Mutating a minibinder against a DUF1476 domain-containing protein

The target is a DUF1476 domain-containing protein from Pseudomonadota.

Target sequence: MSSFDDRKKGFEGKFAHDEEAIFKINAKRNKLLGEWVADKLKKTDKDKEDYILEVIKSDMVEPGDEDVFRKIKNDLLQAGFENIDEEIKNKMNELMEAAKKAFS

Starting binder sequence: SREYRRRIFEVFDRGVNNVVEAAKRKPYVDIPLKVMHLFKIKKAVVRALREGMSPEEVERILKGLLAEYEAKARQ

Structure prediction before any mutation:
Amino acid sequence: MSSFDDRKKGFEGKFAHDEEAIFKINAKRNKLLGEWVADKLKKTDKDKEDYILEVIKSDMVEPGDEDVFRKIKNDLLQAGFENIDEEIKNKMNELMEAAKKAFS
Amino acid sequence: SREYRRRIFEVFDRGVNNVVEAAKRKPYVDIPLKVMHLFKIKKAVVRALREGMSPEEVERILKGLLAEYEAKARQ
């Protein structure tokens, strides 16, 4: 259990709004990330939408970015991409900043 | 306890998966609405862990959230 999420229990409703905002920011980042990966995998229409949902799902249960990173890396490796860790990490950072700006 | 937390995570994982599968069957519902229902599931699990709710009680709550999602997706 994440220590930050647990500490919110004693705070007012504005901190409940902050957690919703954090969740939405992360979901927006994962949507953008799913779109980027889906495009590299040449997925379109419903296949792309379903993939985006799987990317969002991959980040739901465990705190942190490790599960979404592993999913994307495995999907890209299976499609034949190589030496992709740094590209994925850079894109995840870029898209997190974009998602944060969307909610500023 | 570890066993209690394990059972709660299993219920959580099933609940998320059920909503995602329902969402795939209804592509006309936009992604932000799908995300808000996933947030409701996460809030329910955080509350369950805080209050020590039984896994069976949590599963009942998550089934209710799925039904709520499916009803809204038809409108």

Every structure and binding effect described here is a computed estimate, presumably sensible but not measured.

What happens when the starting binder takes the mutations V16W and A23L? Both lie in its first helix, where V16 rests against target K57 and M60, and A23 grazes target L53. The pair is predicted to be very harmful, and the binder can no longer be placed reliably on the target. The larger side chains may crowd the interface, though either could be responsible. The starting sequence remains the working design.

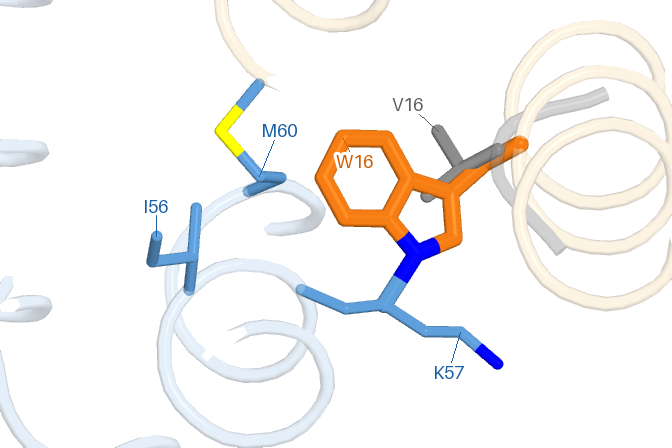
V16W beside target I56, K57 and M60, with the old side chain in gray, the new one in orange and target residues in blue. Each close-up shows one of several predicted models, with close polar atoms joined by dashes; the discussion ignores those that don't recur across predictions.

How does the binder fare with F9Y and K42Q? F9, in the first helix, touches target V61, while K42, in the second, lies against target F23. This variant is predicted to bind far more weakly and is set aside. Its position on the target is uncertain, and the effect of the added hydroxyl cannot be separated from that of the lost positive charge.

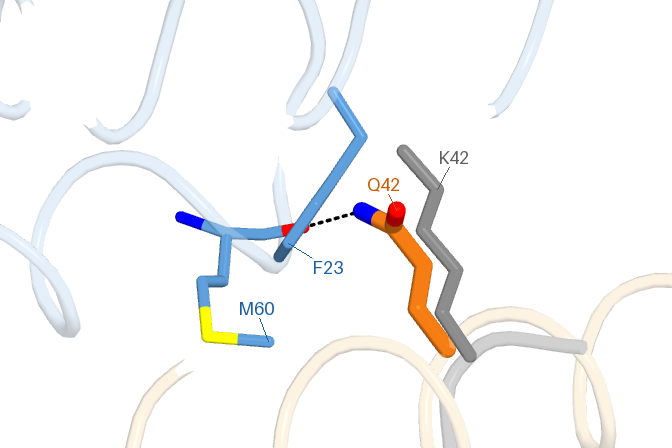
K42Q with target F23 and M60.

What about K26R with V46E? Neither K26, in the binder's loop, nor V46, in its second helix, has a lasting contact with the target. The step is predicted to be helpful, and both mutations enter the working design. R26 still has no steady partner, and E46 sits near the like charge of target E19, but binder K43 now meets E19 in a salt bridge. That neighboring attraction may outweigh the repulsion, although neither mutation can be credited alone.

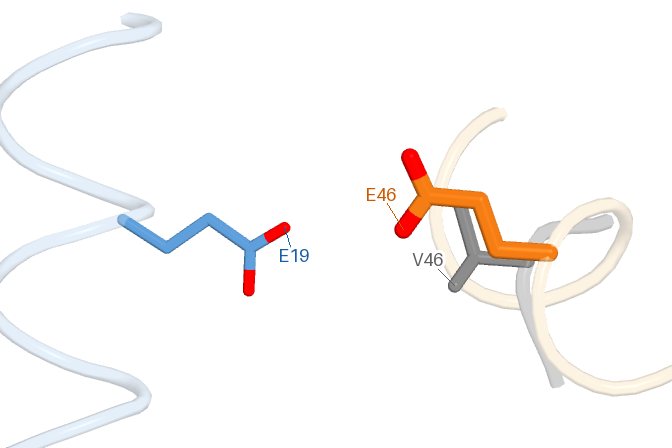
V46E with target E19.

Does Y28K make a difference? Y28 is a binder loop residue with no consistent hold on the target. The variant is predicted to bind more tightly, so K28 is carried forward. The lysine makes no steady contact either, which leaves the gain unexplained.

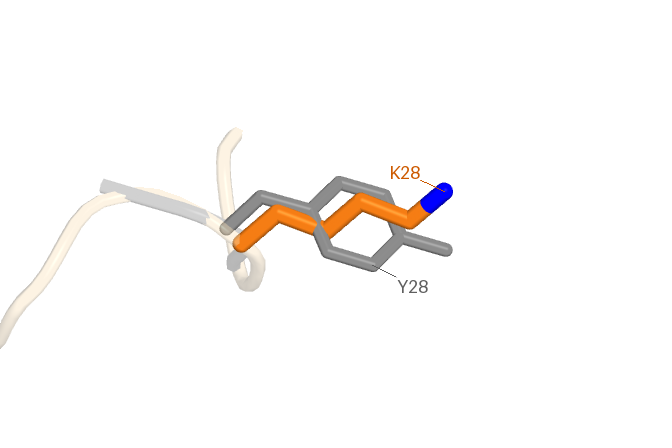
Y28K, with no target residue near enough to be drawn.

What follows from F12D and E46Y? F12, in the binder's first helix, leans on target M60 and V61, and binder E46 is near target E19. Together the mutations are predicted to be very harmful, and neither is kept. No dependable complex emerges. Putting a charge against two nonpolar side chains is a plausible cause, but the tyrosine may contribute.

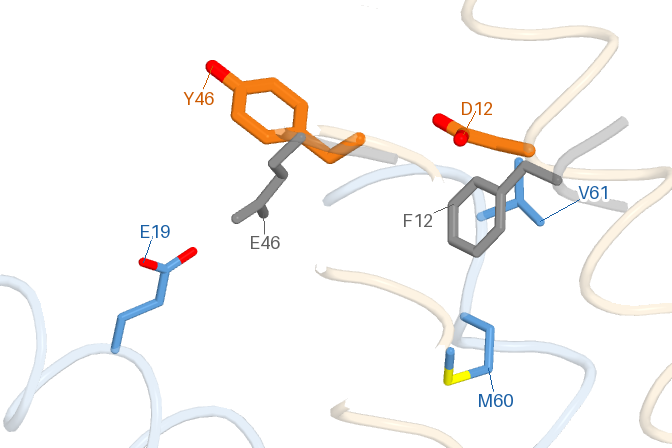
E46Y and F12D laid onto the earlier design's pose, with target E19, M60 and V61.

How do E21Y and K42W affect binding? E21, in the binder's first helix, is close to the similarly charged target E54, and binder K42 contacts target F23. The design is predicted to bind much more weakly, with no clear placement, and is dropped. Any relief from removing the repulsion is apparently outweighed by losing the lysine or adding bulky rings.

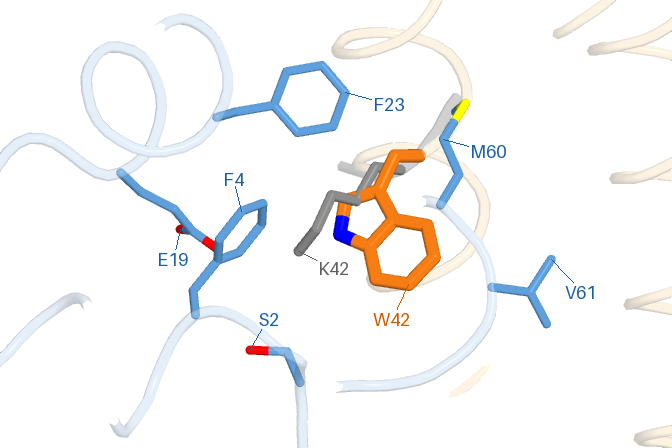
K42W among target S2, F4, E19, F23, M60 and V61.

And if N17W is paired with F39N? N17, in the binder's first helix, hydrogen-bonds to target K57, while F39, in the second, sits against target E20 and F23. This step is predicted to be very harmful, and the working design stands. The new contacts cannot be read with confidence. Losing either the small polar partner of target K57 or the ring beside target F23 could account for the result.

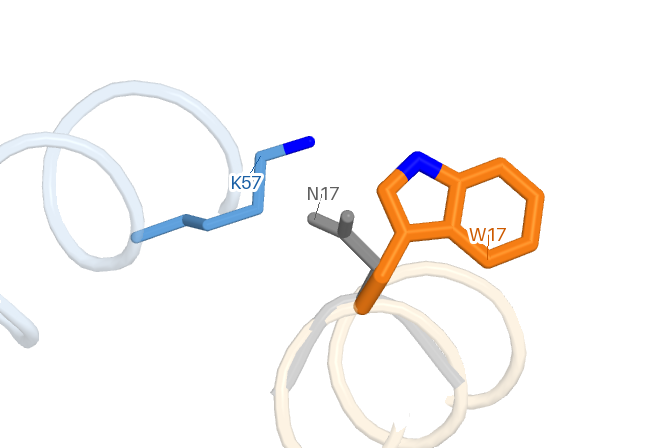
N17W superimposed on the earlier design's pose, with target K57.

What does V16H do alone? The binder's valine nestles against target K57 and M60. With histidine there, the binder is predicted to bind far more weakly and has no well-defined position, so valine stays. Taken with the earlier pair containing V16W, this suggests that the site suits a compact nonpolar side chain and has little room for a ring.

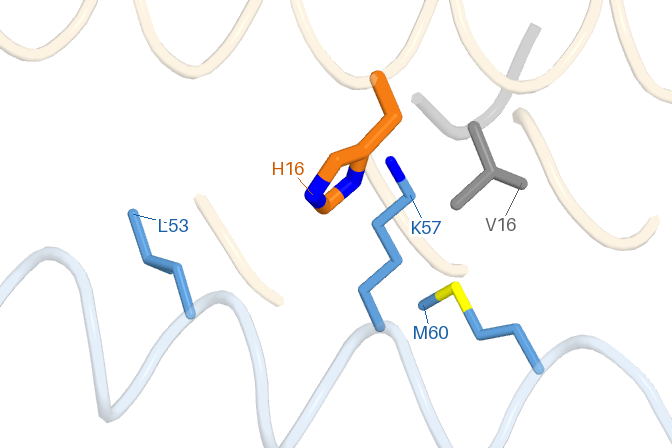
V16H with target L53, K57 and M60.

What comes of E21M with K42E? Binder E21 still neighbors target E54, and binder K42 still touches target F23. The combination is predicted to be very harmful and is discarded. There is no trustworthy arrangement to inspect, but reversing the charge at position 42 may repel nearby target E19. The methionine's share is unknown.

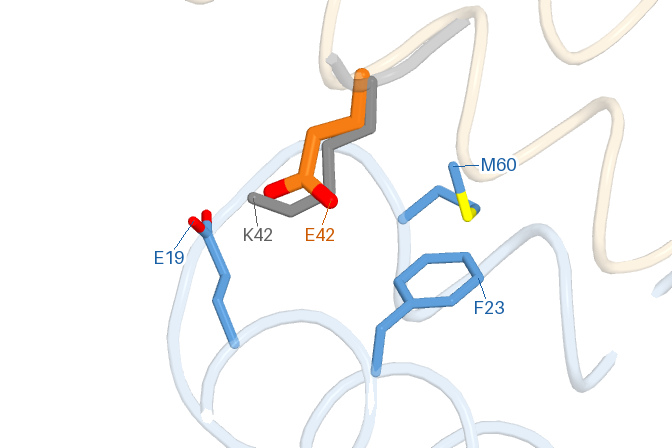
K42E laid onto the earlier design's pose, with target E19, F23 and M60.

How does K42F perform by itself? It puts an aromatic ring in place of the binder lysine that lies along target F23. The variant is predicted to bind much more weakly and cannot be positioned with confidence, so K42 is retained. Here the loss belongs to position 42 alone. Lysine probably suits the site because its flexible chain can touch target F23 while its charge complements the acidic surroundings.

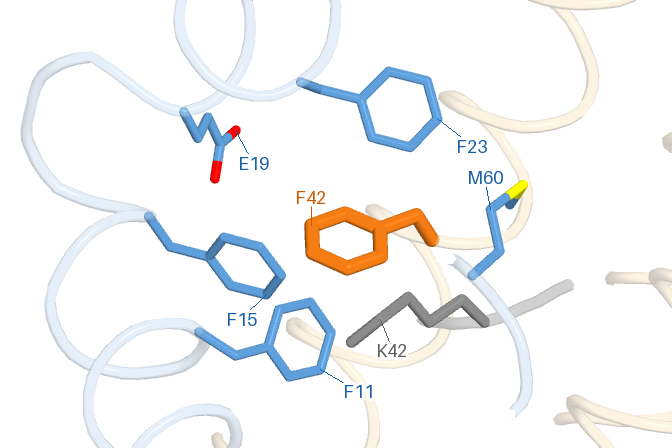
K42F among target F11, F15, E19, F23 and M60.

What is the effect of F39I and E46N? Binder F39 contacts target E20 and F23, and binder E46 sits close to target E19. The step is predicted to be harmful and is not adopted. I39 touches target F23, K24 and A27, and N46 hydrogen-bonds to target E19. Binder P27, I31 and K42 gain contacts with target K46, L53 and the M60 backbone, respectively. However, binder V35 leaves target F23 and A27, and binder K43 loses its salt bridge to target E19. Those losses may cost more than the new contacts return.

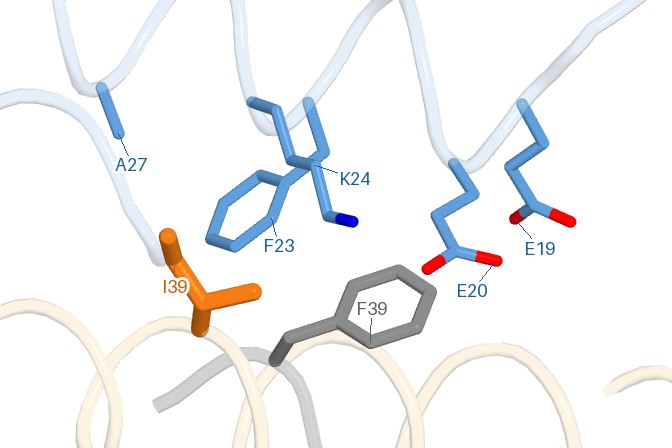
F39I with target E19, E20, F23, K24 and A27.

What if the binder takes K24H and F39H? Its own K24, in the first helix, makes a backbone hydrogen bond with target K46, lies against target D50 and E54, and forms a salt bridge with the latter. Binder F39 meets target E20 and F23. The pair is predicted to be very harmful and is left behind, having given no reliable complex. A mostly neutral histidine would likely replace the salt bridge poorly, and it is also more polar than phenylalanine, so either site could matter.

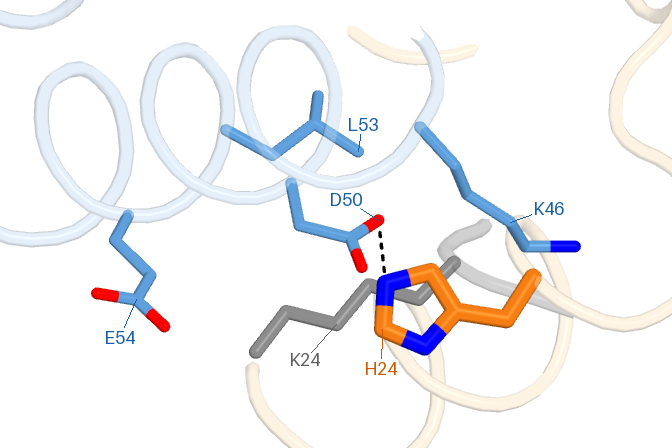
Binder K24H with target K46, D50, L53 and E54.

How does K24R compare with the working design? It preserves the positive charge of the binder lysine that engages target K46, D50 and E54. The arginine variant is predicted to bind far more weakly, and lysine stays. With the binder's placement unresolved, the reason is a guess: charge alone seems insufficient, and arginine's longer reach and broad tip may not fit.

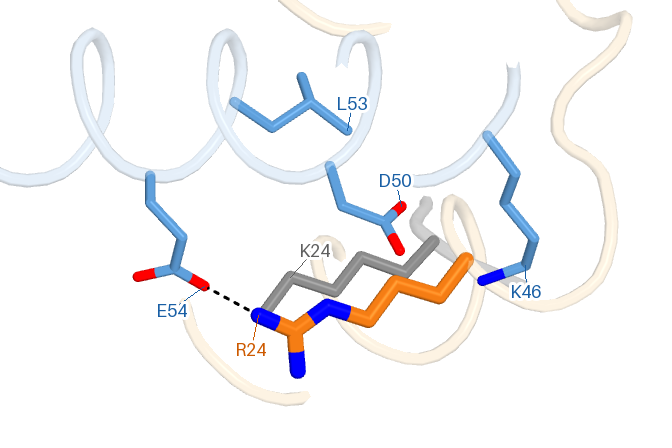
Binder K24R beside target K46, D50, L53 and E54.

Where do D13M and M36D lead? D13, in the binder's first helix, only brushes target V61. M36, in the second, touched target K24 at the start but has no steady contact in the working design. The step is predicted to be helpful, and both mutations are carried forward. M13 settles against target V61 as binder F12 gives up that contact, and D36 forms a salt bridge with target K24 despite lying near target E20. Each new side chain seems better matched to its partner, although their contributions are not separated.

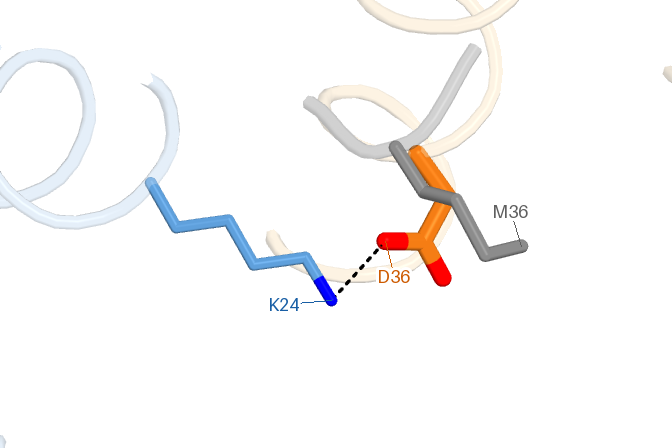
M36D with target K24.

What does F39I do without a second mutation? The binder's phenylalanine is still against target E20 and F23. The change is predicted to be very harmful, so F39 remains. Isoleucine touches target E20, F23 and K24, but binder K42 and K43 both lose salt bridges to target E19, with K43 turning to target E20. The ring may therefore help hold the second helix where its lysines can reach target E19.

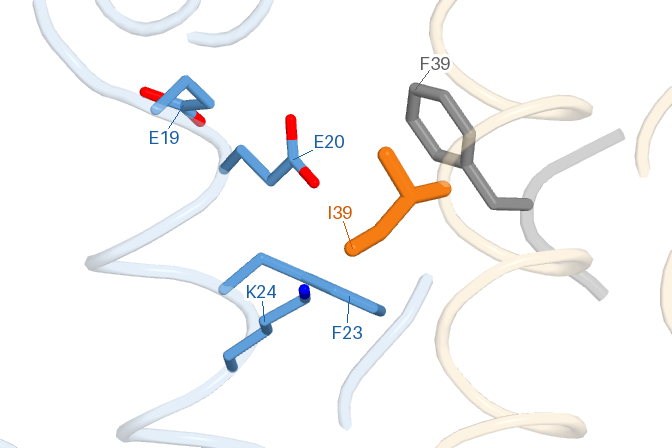
F39I beside target E19, E20, F23 and K24.

How does the design respond to F12K and E46Q? Binder F12 now touches target M1 and M60, while binder E46 remains near target E19. The variant is predicted to bind much more weakly, has no convincing placement and is not kept. As with F12D, a charge beside target M60 is a likely problem, but both steps also changed binder position 46.

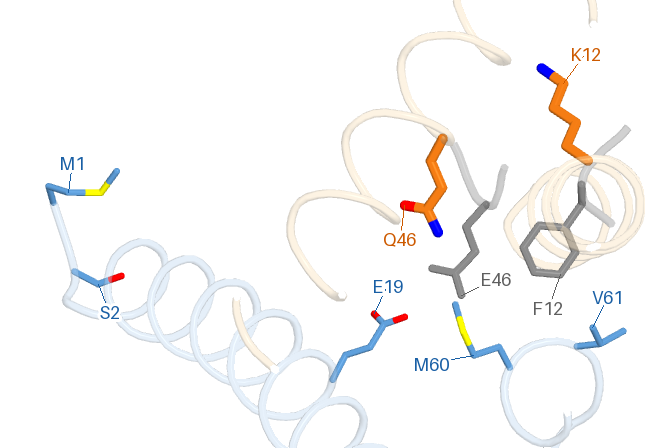
F12K and E46Q with target M1, S2, E19, M60 and V61.

What happens with K34F? K34, in the binder's second helix, makes only glancing contact with target L53. The variant is predicted to bind far more tightly and becomes the working design. F34 presses against target L53 and I56. The binder's loop also engages, with backbone hydrogen bonds from R26 to target K46 and from V29 to target E49, against which V29 also rests. The ring probably covers a hydrophobic patch that lysine used poorly, and this may help seat the loop.

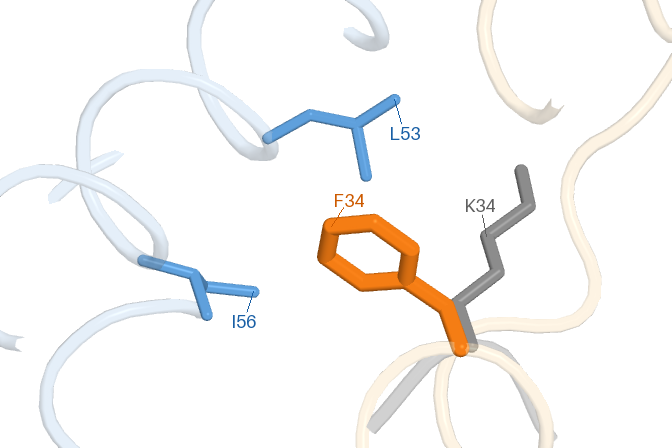
K34F with target L53 and I56.

Do F12Y and F34I change the picture? Binder F12 rests on target M60, and binder F34 on target L53 and I56. The pair is predicted to be harmless, leaving binding about the same, and the working design is unchanged. Y12 stays against target M60 and adds a hydrogen bond to its backbone, while I34 touches only target L53. Binder I31 picks up target I56 and binder V35 reaches target K24, but binder F9 loses target V61. Keeping position 12 aromatic and position 34 hydrophobic may be enough, though opposing effects could also cancel.

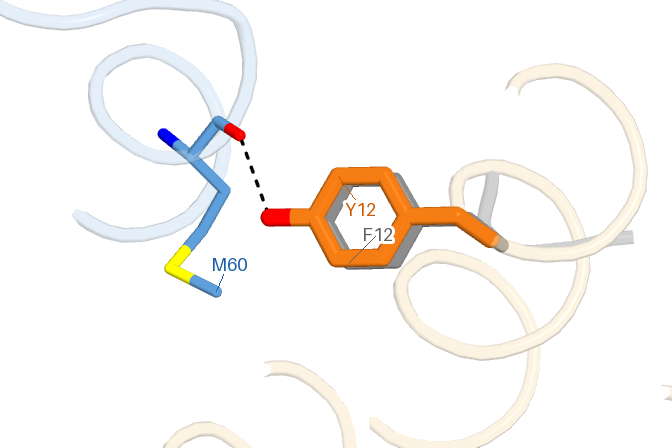
F12Y with target M60.

The best design overall carries D13M, K26R, Y28K, K34F, M36D and V46E, and it is predicted to bind far more tightly than the start.

Final binder sequence: SREYRRRIFEVFMRGVNNVVEAAKRRPKVDIPLFVDHLFKIKKAVERALREGMSPEEVERILKGLLAEYEAKARQ

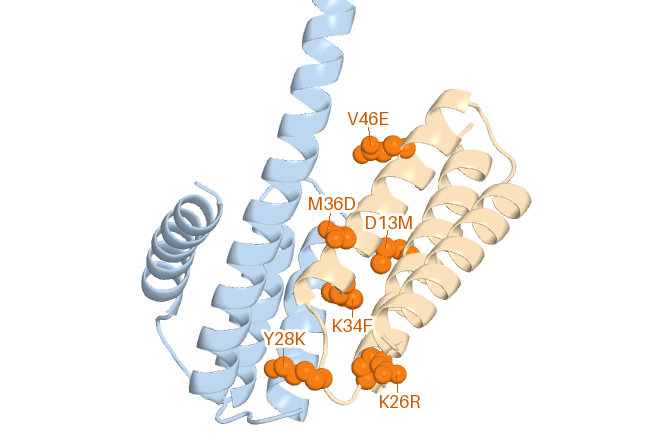
The whole final complex, with the target in pale blue, the binder in pale orange and the side chains that differ from the start as orange spheres.

What does this target want from a binder? The predictions favor nonpolar side chains over target F23, L53, I56, M60 and V61. The clearest gain comes from a hydrophobic residue at binder position 34, with phenylalanine tested alone and isoleucine tolerated in a pair. Single mutations also favor a compact valine at 16 and phenylalanine at 39. An aromatic residue at 12, along with binder F9, M13, V35 and L38, fills out the modelled nonpolar face, though these are not tested individually.

Around that face, the predictions favor lysine at binder position 24, facing target E54, and at 42, beside target F23 and E19. Salt bridges from binder K43 to target E19 and from binder D36 to target K24 accompany predicted gains, as do the loop's backbone hydrogen bonds. Lysine at 28 is favored for no visible reason.

The predictions argue against rings at binder positions 16 and 42, and more tentatively against a charge at 12. They also discourage the seemingly mild K24R and F39I. Removing the like charges at binder positions 21 and 46 brings no predicted gain in the pairs tried, so it appears less important than preserving the nonpolar contacts and the lysines around them.